# Mutations at the interface of a minibinder and an Allobaculum DUF1492 protein

The starting design is a 74-residue minibinder that lays two strands and a helix against a helical surface of its target, a DUF1492 domain-containing protein from Allobaculum.

Target: MNSYEVRAVKRRLESYQDLLAMAAEKDREALMLQEKYEDLATPGCIRYEREPGGSGKDKDSIYIEILSEQMEAERKAAQYRFEAERIRRFIESVEDEASPVLVKAYIEGKRYWEIGQEIGYTKAGVHRIIQRFLEQTPARIAETNGLL

Starting design: MKYRLKNPSGNVLEIEADKEYVVIHLSMKDNGEITVSVRLPRSISPSTLERYVERLRKKYGISESLSREEEEER

This is the structural model for those sequences.
Amino acid sequence: MNSYEVRAVKRRLESYQDLLAMAAEKDREALMLQEKYEDLATPGCIRYEREPGGSGKDKDSIYIEILSEQMEAERKAAQYRFEAERIRRFIESVEDEASPVLVKAYIEGKRYWEIGQEIGYTKAGVHRIIQRFLEQTPARIAETNGLL
Amino acid sequence: MKYRLKNPSGNVLEIEADKEYVVIHLSMKDNGEITVSVRLPRSISPSTLERYVERLRKKYGISESLSREEEEER
Repeated sequence: MNSYEVRAVKRRLESYQDLLAMAAEKDREALMLQEKYEDLATPGCIRYEREPGGSGKDKDSIYIEILSEQMEAERKAAQYRFEAERIRRFIESVEDEASPVLVKAYIEGKRYWEIGQEIGYTKAGVHRIIQRFLEQTPARIAETNGLL
Repeated sequence: MKYRLKNPSGNVLEIEADKEYVVIHLSMKDNGEITVSVRLPRSISPSTLERYVERLRKKYGISESLSREEEEER
């Protein structure tokens, strides 16, 4: 790949941890919405209700809104995880000397100097290993894996 | 108990019920067949469930009528 494509792919690979964090946040949102619905839907529970006059199905509309937001949160979490899994599968499919370096950098989120300490390279050596691998990777392979 | 709603793009809504819950599954094919679920208390009123399902159909582009695989409880 050319230098522009390599930079784009590196940004995509670097997003793995953020995608997982965004998915976890959406899971938390979905759990809070589930609990909110269960609290409002509890039989025999006294509810403090405002009636603005003439508005018919406030309770049912509230339930449906909460449940719809929950489904969307679940969908977004699953979508973030799908995207993260594409990145993981690409990295784990690498049959090159760069494979353990890519795992440490993009799956484990380690800095290049930390990786260098673990594998006996300098920070610049780690960078060179990753850079060479990406430069040798055809753009079509990156596109097929959703990195471009 | 299962009910399926489909559309031409292959997105699917399934409604599954047991003694404690009604579970709604949304399967999206656009991103490698993502499936997500929302769990509802079994006590949900049929009218609320129907309105919720209709909102999901509109939001996720599911236009086919409900196709029923045999089921008794709702």

The binder's fourth strand runs along the target from Phe82 past Met71 to Tyr37, and its third strand also meets target Met71. Its first helix covers the target from Asp60 to Arg75. All structures and binding changes described here come from computer prediction, with no laboratory measurement. Every mutation is in the binder and is made on the current lead, initially the starting design.

## 1. L40E/L56F

Binder Leu40, on the fourth strand, rests against target Leu67, and helical Leu56 meets target Met71. The mutant is predicted to weaken binding greatly. No reliable complex emerges. A charge beside leucine or a bulky ring beside methionine could each disrupt the nonpolar fit.

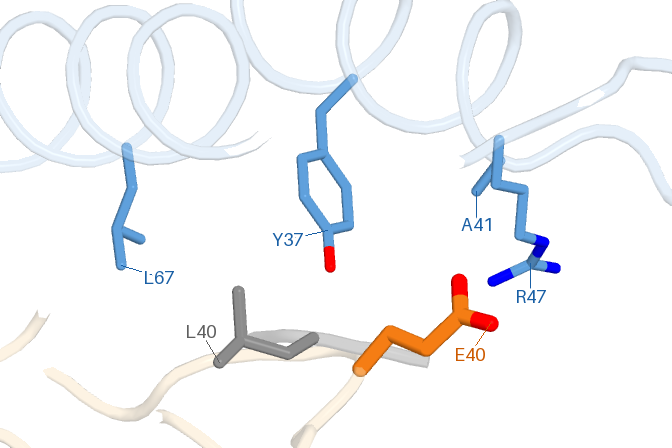
L40E near target Tyr37 and Leu67, with the old side chain gray, the new one orange and target residues blue. The close-ups each come from a single predicted structure, whose polar contacts are dashed; a bond that most other predictions lack is treated as absent in the text.

## 2. R39L/I44E

On the fourth strand, binder Arg39 makes a backbone hydrogen bond to target Gln34, while loop residue Ile44 grazes target Tyr37. These mutations are expected to reduce affinity sharply, and the binding mode becomes uncertain. Such limited side-chain contacts do not explain the loss, although both changes make the binder more negative near an acidic surface.

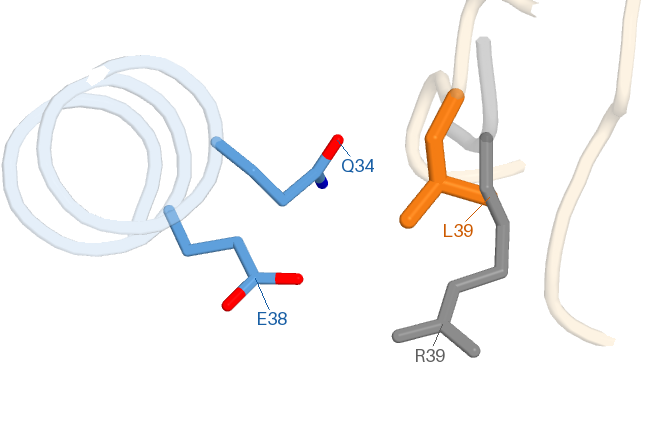
R39L laid onto the earlier design's pose, with target Gln34 and Glu38.

## 3. L26K/K59R

Binder Leu26, on the third strand, contacts target Met71, and helical Lys59 lies against target Glu72. The pair is predicted to weaken binding severely, leaving no dependable pose. Arginine preserves the charge at 59, so lysine in a hydrophobic contact is the likelier cause.

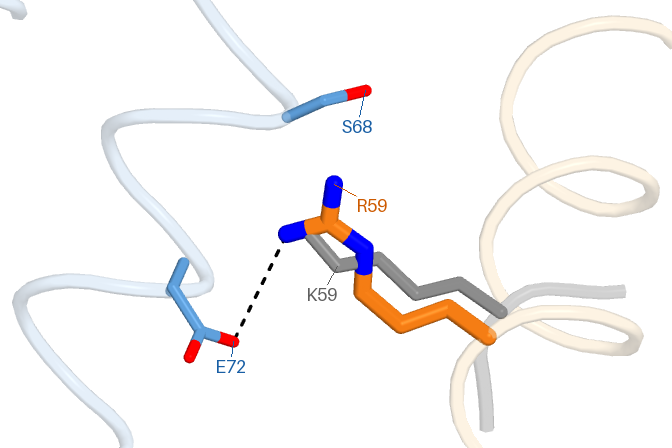
K59R with target Ser68 and Glu72.

## 4. N31Y/Y52T

Binder loop residue Asn31 touches target Phe82. Helical Tyr52 covers target Ile64, Leu67 and Ser68 and hydrogen-bonds to the Leu67 backbone. This mutant is expected to reduce affinity greatly and cannot be placed with confidence. Polar threonine may suit the greasy patch poorly, or tyrosine may crowd the loop.

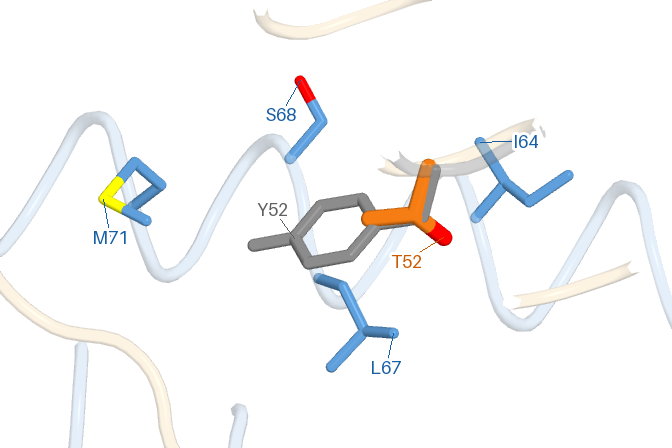
Y52T with target Ile64, Leu67, Ser68 and Met71.

## 5. S37D/Y60F

Binder Ser37, on the fourth strand, brushes target Glu74. Helical Tyr60 contacts target Met71 and Arg75 and hydrogen-bonds to target Glu72. The changes are predicted to weaken binding drastically, with no trustworthy complex. Aspartate may repel the nearby glutamate, and phenylalanine lacks the hydroxyl that bonds to the target.

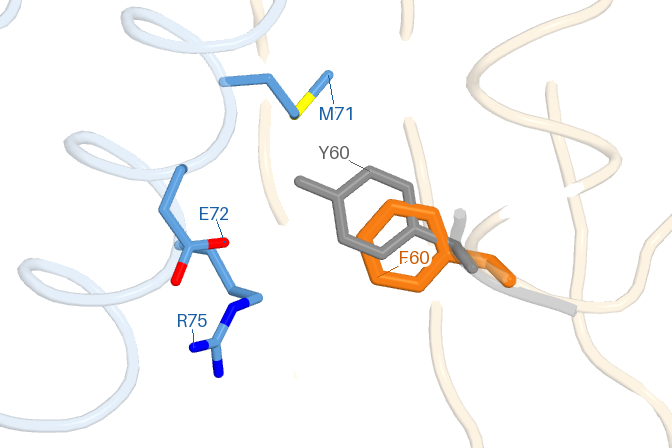
Y60F with target Met71, Glu72 and Arg75.

## 6. R39S/L40E

These neighboring strand mutations replace binder Arg39, whose backbone bonds to target Gln34, and Leu40, which meets target Leu67. The mutant is expected to reduce affinity steeply, and its placement is unresolved. Sharing L40E with mutant 1 suggests that charge is unwelcome at 40, though losing the arginine may also matter.

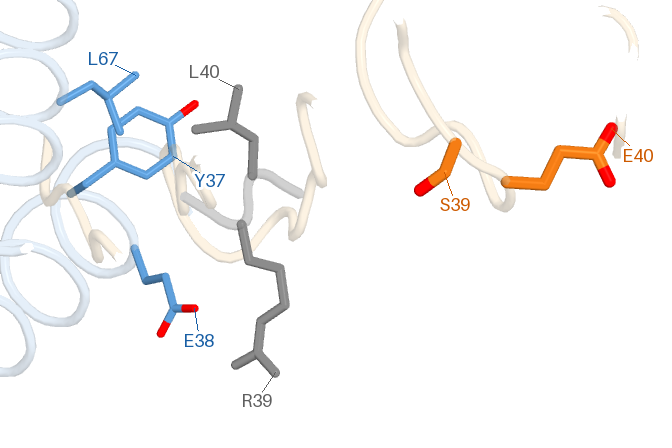
R39S/L40E laid onto the earlier design's pose, with target Tyr37, Glu38 and Leu67.

## 7. K59E/Y60F

In the binder's helix, Lys59 lies against target Glu72 and Tyr60 hydrogen-bonds to it. Replacing both is predicted to weaken binding greatly. No credible pose remains, plausibly because the target's carboxylate loses a hydrogen-bond donor and now faces a like charge.

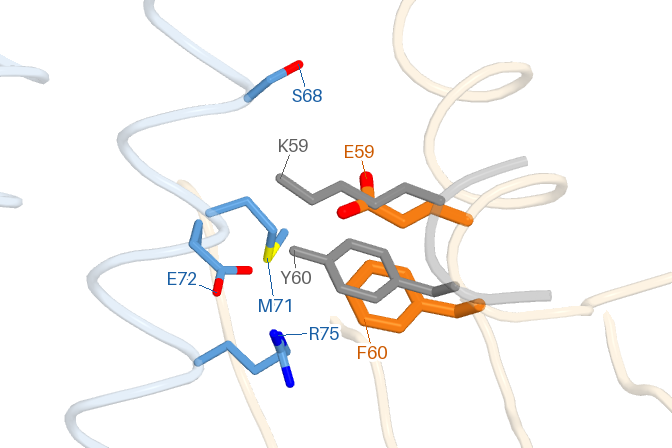
K59E/Y60F with target Ser68, Met71, Glu72 and Arg75.

## 8. V36A/V38I

On the fourth strand, binder Val36 sits against target Glu74 and Arg75, and Val38 against target Gln70 and Met71. The mutant is expected to enhance affinity and becomes the current lead.

Ala36 and Ile38 keep those partners, and Ile38 also reaches target Leu67. Binder Met28 gains contact with target Arg75, while binder Thr48 leaves target Ile64. Trimming one side chain and extending the other may seat the strand better, but their contributions cannot be separated.

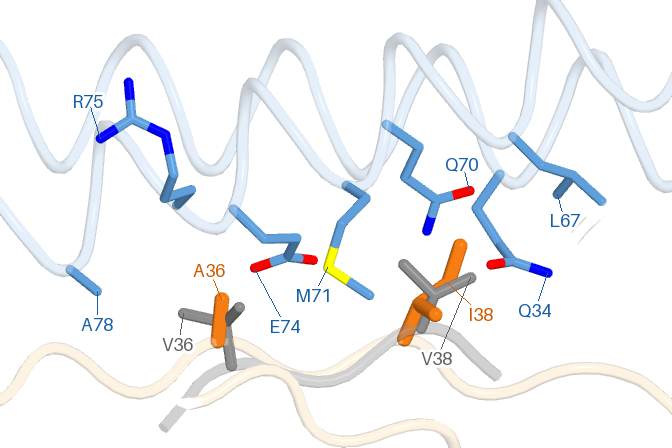
V36A/V38I with target Leu67, Gln70, Met71, Glu74 and Arg75.

## 9. A36W/I44K

Binder Ala36 faces target Glu74 and Arg75, and loop residue Ile44 only skims target Tyr37. These mutations are predicted to weaken binding severely, and no convincing complex forms. Tryptophan is probably too large for the space between strand and target helix, although the new lysine could contribute.

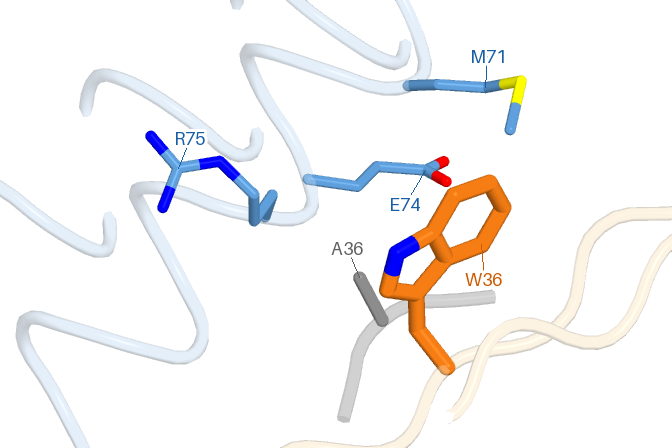
A36W with target Met71, Glu74 and Arg75.

## 10. N7G/Y52F

Binder Asn7, on the first strand, has no lasting target contact. Tyr52 lies on target Ile64 and Leu67 and bonds to the latter's backbone. The pair is predicted to strengthen binding and is carried forward.

Phe52 retains only the packing against target Leu67, Gly7 makes no steady contact, and binder Thr48 now meets target Tyr63. The hydrogen bond thus appears dispensable. A wholly nonpolar ring may suit this patch better, though an indirect effect of glycine is possible.

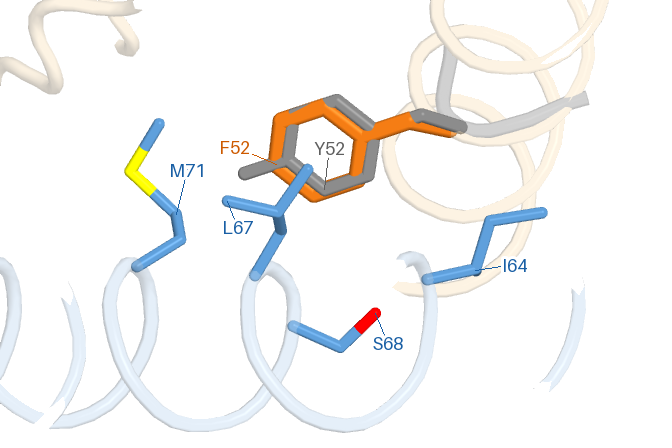
Y52F with target Ile64, Leu67, Ser68 and Met71.

## 11. A36V/T48I

Binder Ala36 contacts target Glu74 and Arg75, while helical Thr48 hydrogen-bonds to target Asp60 and touches target Tyr63. This mutant is expected to reduce affinity.

Ile48 keeps both partners without the hydrogen bond. Val36 and binder Phe52 gain contact with target Met71, but binder Ile24 and Tyr60 lose it. The larger residue at 36 may displace the surrounding packing, or the lost bond may be costly.

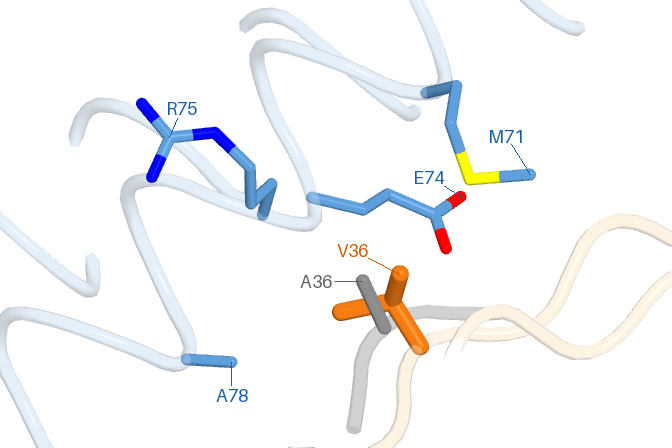
A36V with target Met71, Glu74, Arg75 and Ala78.

## 12. G32E/R51K

Binder loop residue Gly32 grazes target Phe82. Helical Arg51 forms salt bridges with target Asp58 and Asp60, hydrogen-bonds to target Ser61 and rests on target Ile64. Predicted affinity is essentially unchanged, so the current lead stays.

Lys51 keeps only target Asp60 and Ile64. Glu32 finds no steady partner, but binder Glu33 now touches target Phe82 and pairs with target Arg89. These gains may offset the losses, or one salt bridge at 51 may suffice.

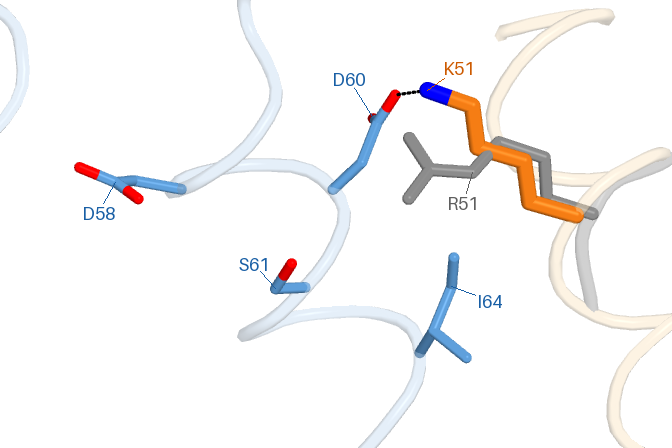
R51K with target Asp58, Asp60, Ser61 and Ile64.

## 13. N31H/F52V

Binder Asn31 lightly touches target Gln79 and Phe82, and Phe52 rests on target Leu67. The mutant is expected to leave affinity about the same and is not retained.

His31 only brushes target Phe82, while Val52 contacts target Ile64 and Leu67. Binder Leu56 and Lys59 pick up target Ser68, and binder Thr48 shifts its packing from target Tyr63 to Asp60. Valine resembles threonine in shape, so comparison with mutant 4 hints that nonpolar character matters more at 52 than a ring.

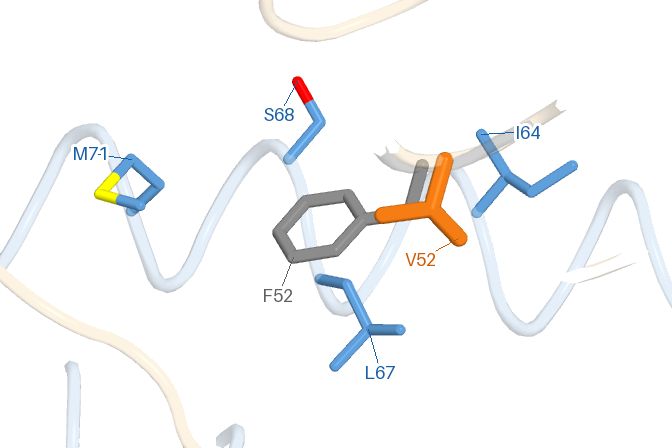
F52V with target Ile64, Leu67, Ser68 and Met71.

## 14. P8K/S37E

Binder Pro8 lies in a loop with no consistent target contact, and Ser37 skims target Glu74. These changes are predicted to weaken binding. Lys8 and Glu37 leave the contacts as they were, so the cause is unclear. Repulsion from target Glu74 would also fit mutant 5, but removing proline could loosen the loop.

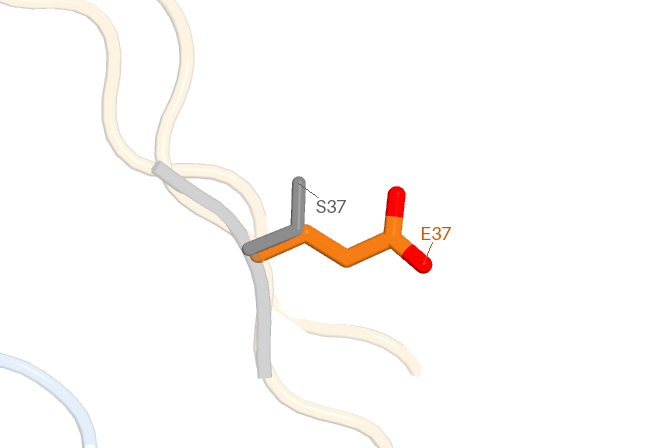
S37E, with no target residue close enough to be drawn.

## 15. L40I/T48I

Binder Leu40 contacts target Leu67, and Thr48 bonds to target Asp60 while touching target Tyr63. The mutant is expected to enhance affinity and becomes the current lead.

Ile40 spans target Tyr37 and Leu67, and Ile48 lies against target Asp60 and Tyr63. Binder Ile38 loses target Leu67, and binder Arg51 gives up its bonds to target Asp60 and Ser61. Better nonpolar packing may outweigh these losses. Because mutant 11 also carries T48I, valine at 36 now looks the likelier source of that setback.

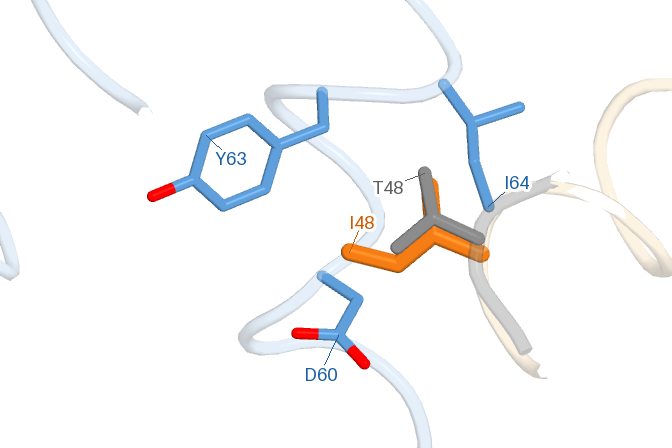
T48I with target Asp60, Tyr63 and Ile64.

## 16. R39H/I48Y

Binder Arg39 now only grazes target Gln34 and Gln70, and Ile48 rests on target Asp60 and Tyr63. The pair is predicted to weaken binding greatly.

His39 makes a backbone hydrogen bond to target Gln34, and Tyr48 keeps both partners while bonding to target Asp60. Binder Arg51 switches from target Asp58 to Asp60, and binder Tyr60 regains target Met71. These contacts do not account for the decline. Tyrosine may be too bulky, or the arginine's charge may matter, as mutants 2 and 6 would allow.

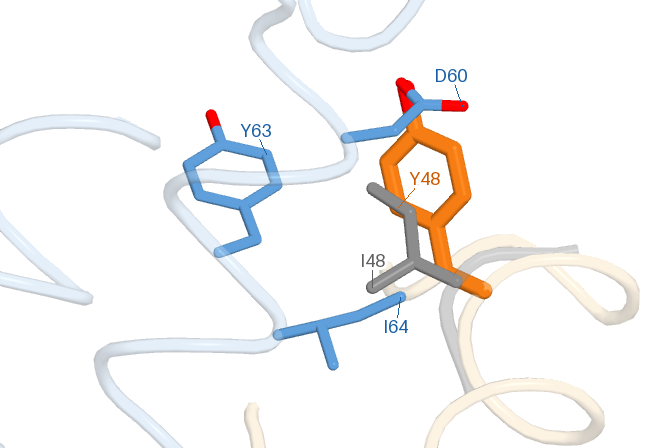
I48Y with target Asp60, Tyr63 and Ile64.

## 17. L26A/I40T

Binder Leu26 meets target Met71, and Ile40 spans target Tyr37 and Leu67. This mutant is expected to reduce affinity sharply, leaving its position on the target uncertain. Both strands lose hydrophobic surface, which probably undermines packing at two sites.

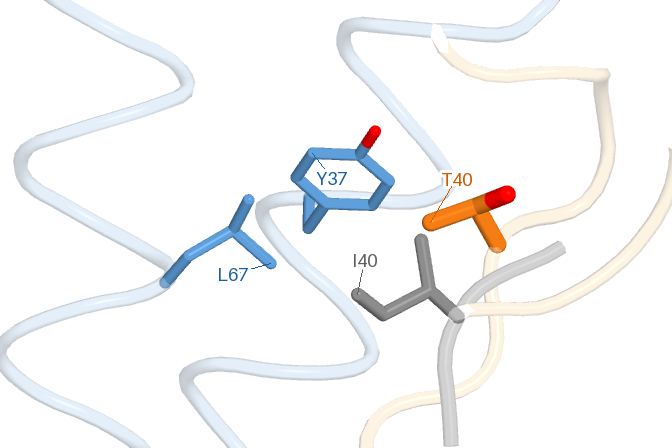
I40T with target Tyr37 and Leu67.

## 18. I24V/N31E

Binder Ile24, on the third strand, contacts target Met71, and Asn31 touches target Phe82. Predicted binding hardly changes, and the current lead stands. Val24 still reaches the methionine, while Glu31 only brushes the phenylalanine. The shorter hydrophobic residue appears sufficient, and the loop contact probably contributes little.

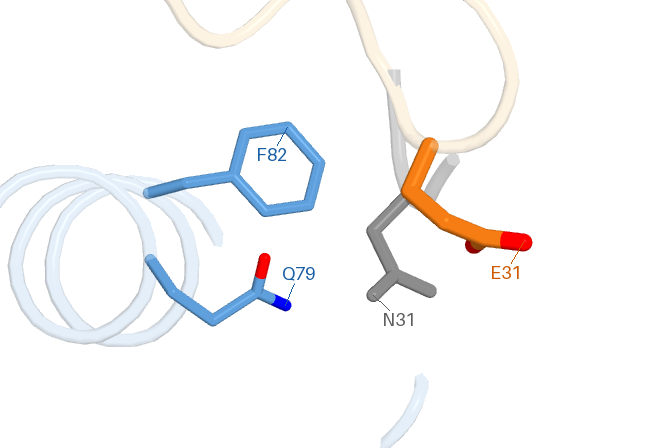
N31E with target Gln79 and Phe82.

## The final design and what the target favors

The best design is mutant 15, carrying N7G/V36A/V38I/L40I/T48I/Y52F. Its interface is modelled with confidence, and it is predicted to bind far more strongly than the starting design.

Final design: MKYRLKGPSGNVLEIEADKEYVVIHLSMKDNGEITASIRIPRSISPSILERFVERLRKKYGISESLSREEEEER

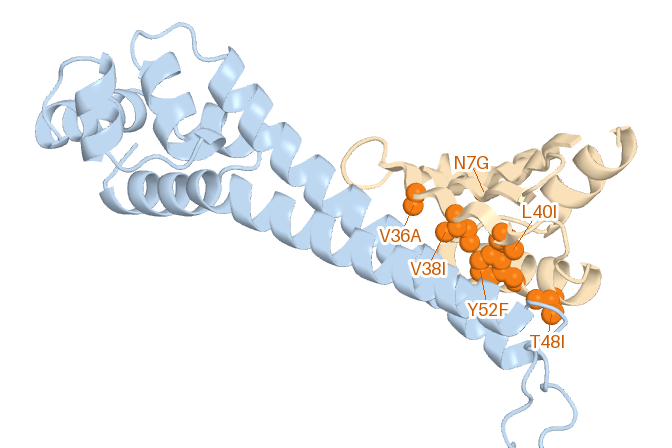
The final complex, with the target pale blue, the binder pale orange and side chains that differ from the start as orange spheres.

The predictions favor a hydrophobic core around target Leu67 and Met71, supplied by binder Ile24, Leu26, Ile38, Ile40, Phe52 and Leu56, with valine tolerated at 24 and 52. Binder Ile40 and Pro41 extend it to target Tyr37, Ile48 to target Tyr63, and Ile34 to target Phe82. Binder position 36 appears to need a small side chain such as alanine.

Along the target's acidic edge, the predictions favor positive charges and hydrogen-bond donors. Binder Arg51, Arg55 and Lys59 pair with target Asp58, Glu65 and Glu72, respectively, and binder Tyr60 also bonds to that last glutamate. Binder Arg39 seems worth keeping despite its sparse contacts.

Since mutations come in pairs, individual effects remain inferences. With that limit, the predictions argue against charged or undersized residues at binder positions 26 and 40, threonine at 52, large rings at 36 and 48, acids at 37 and 59, and removal of the hydroxyl from binder Tyr60.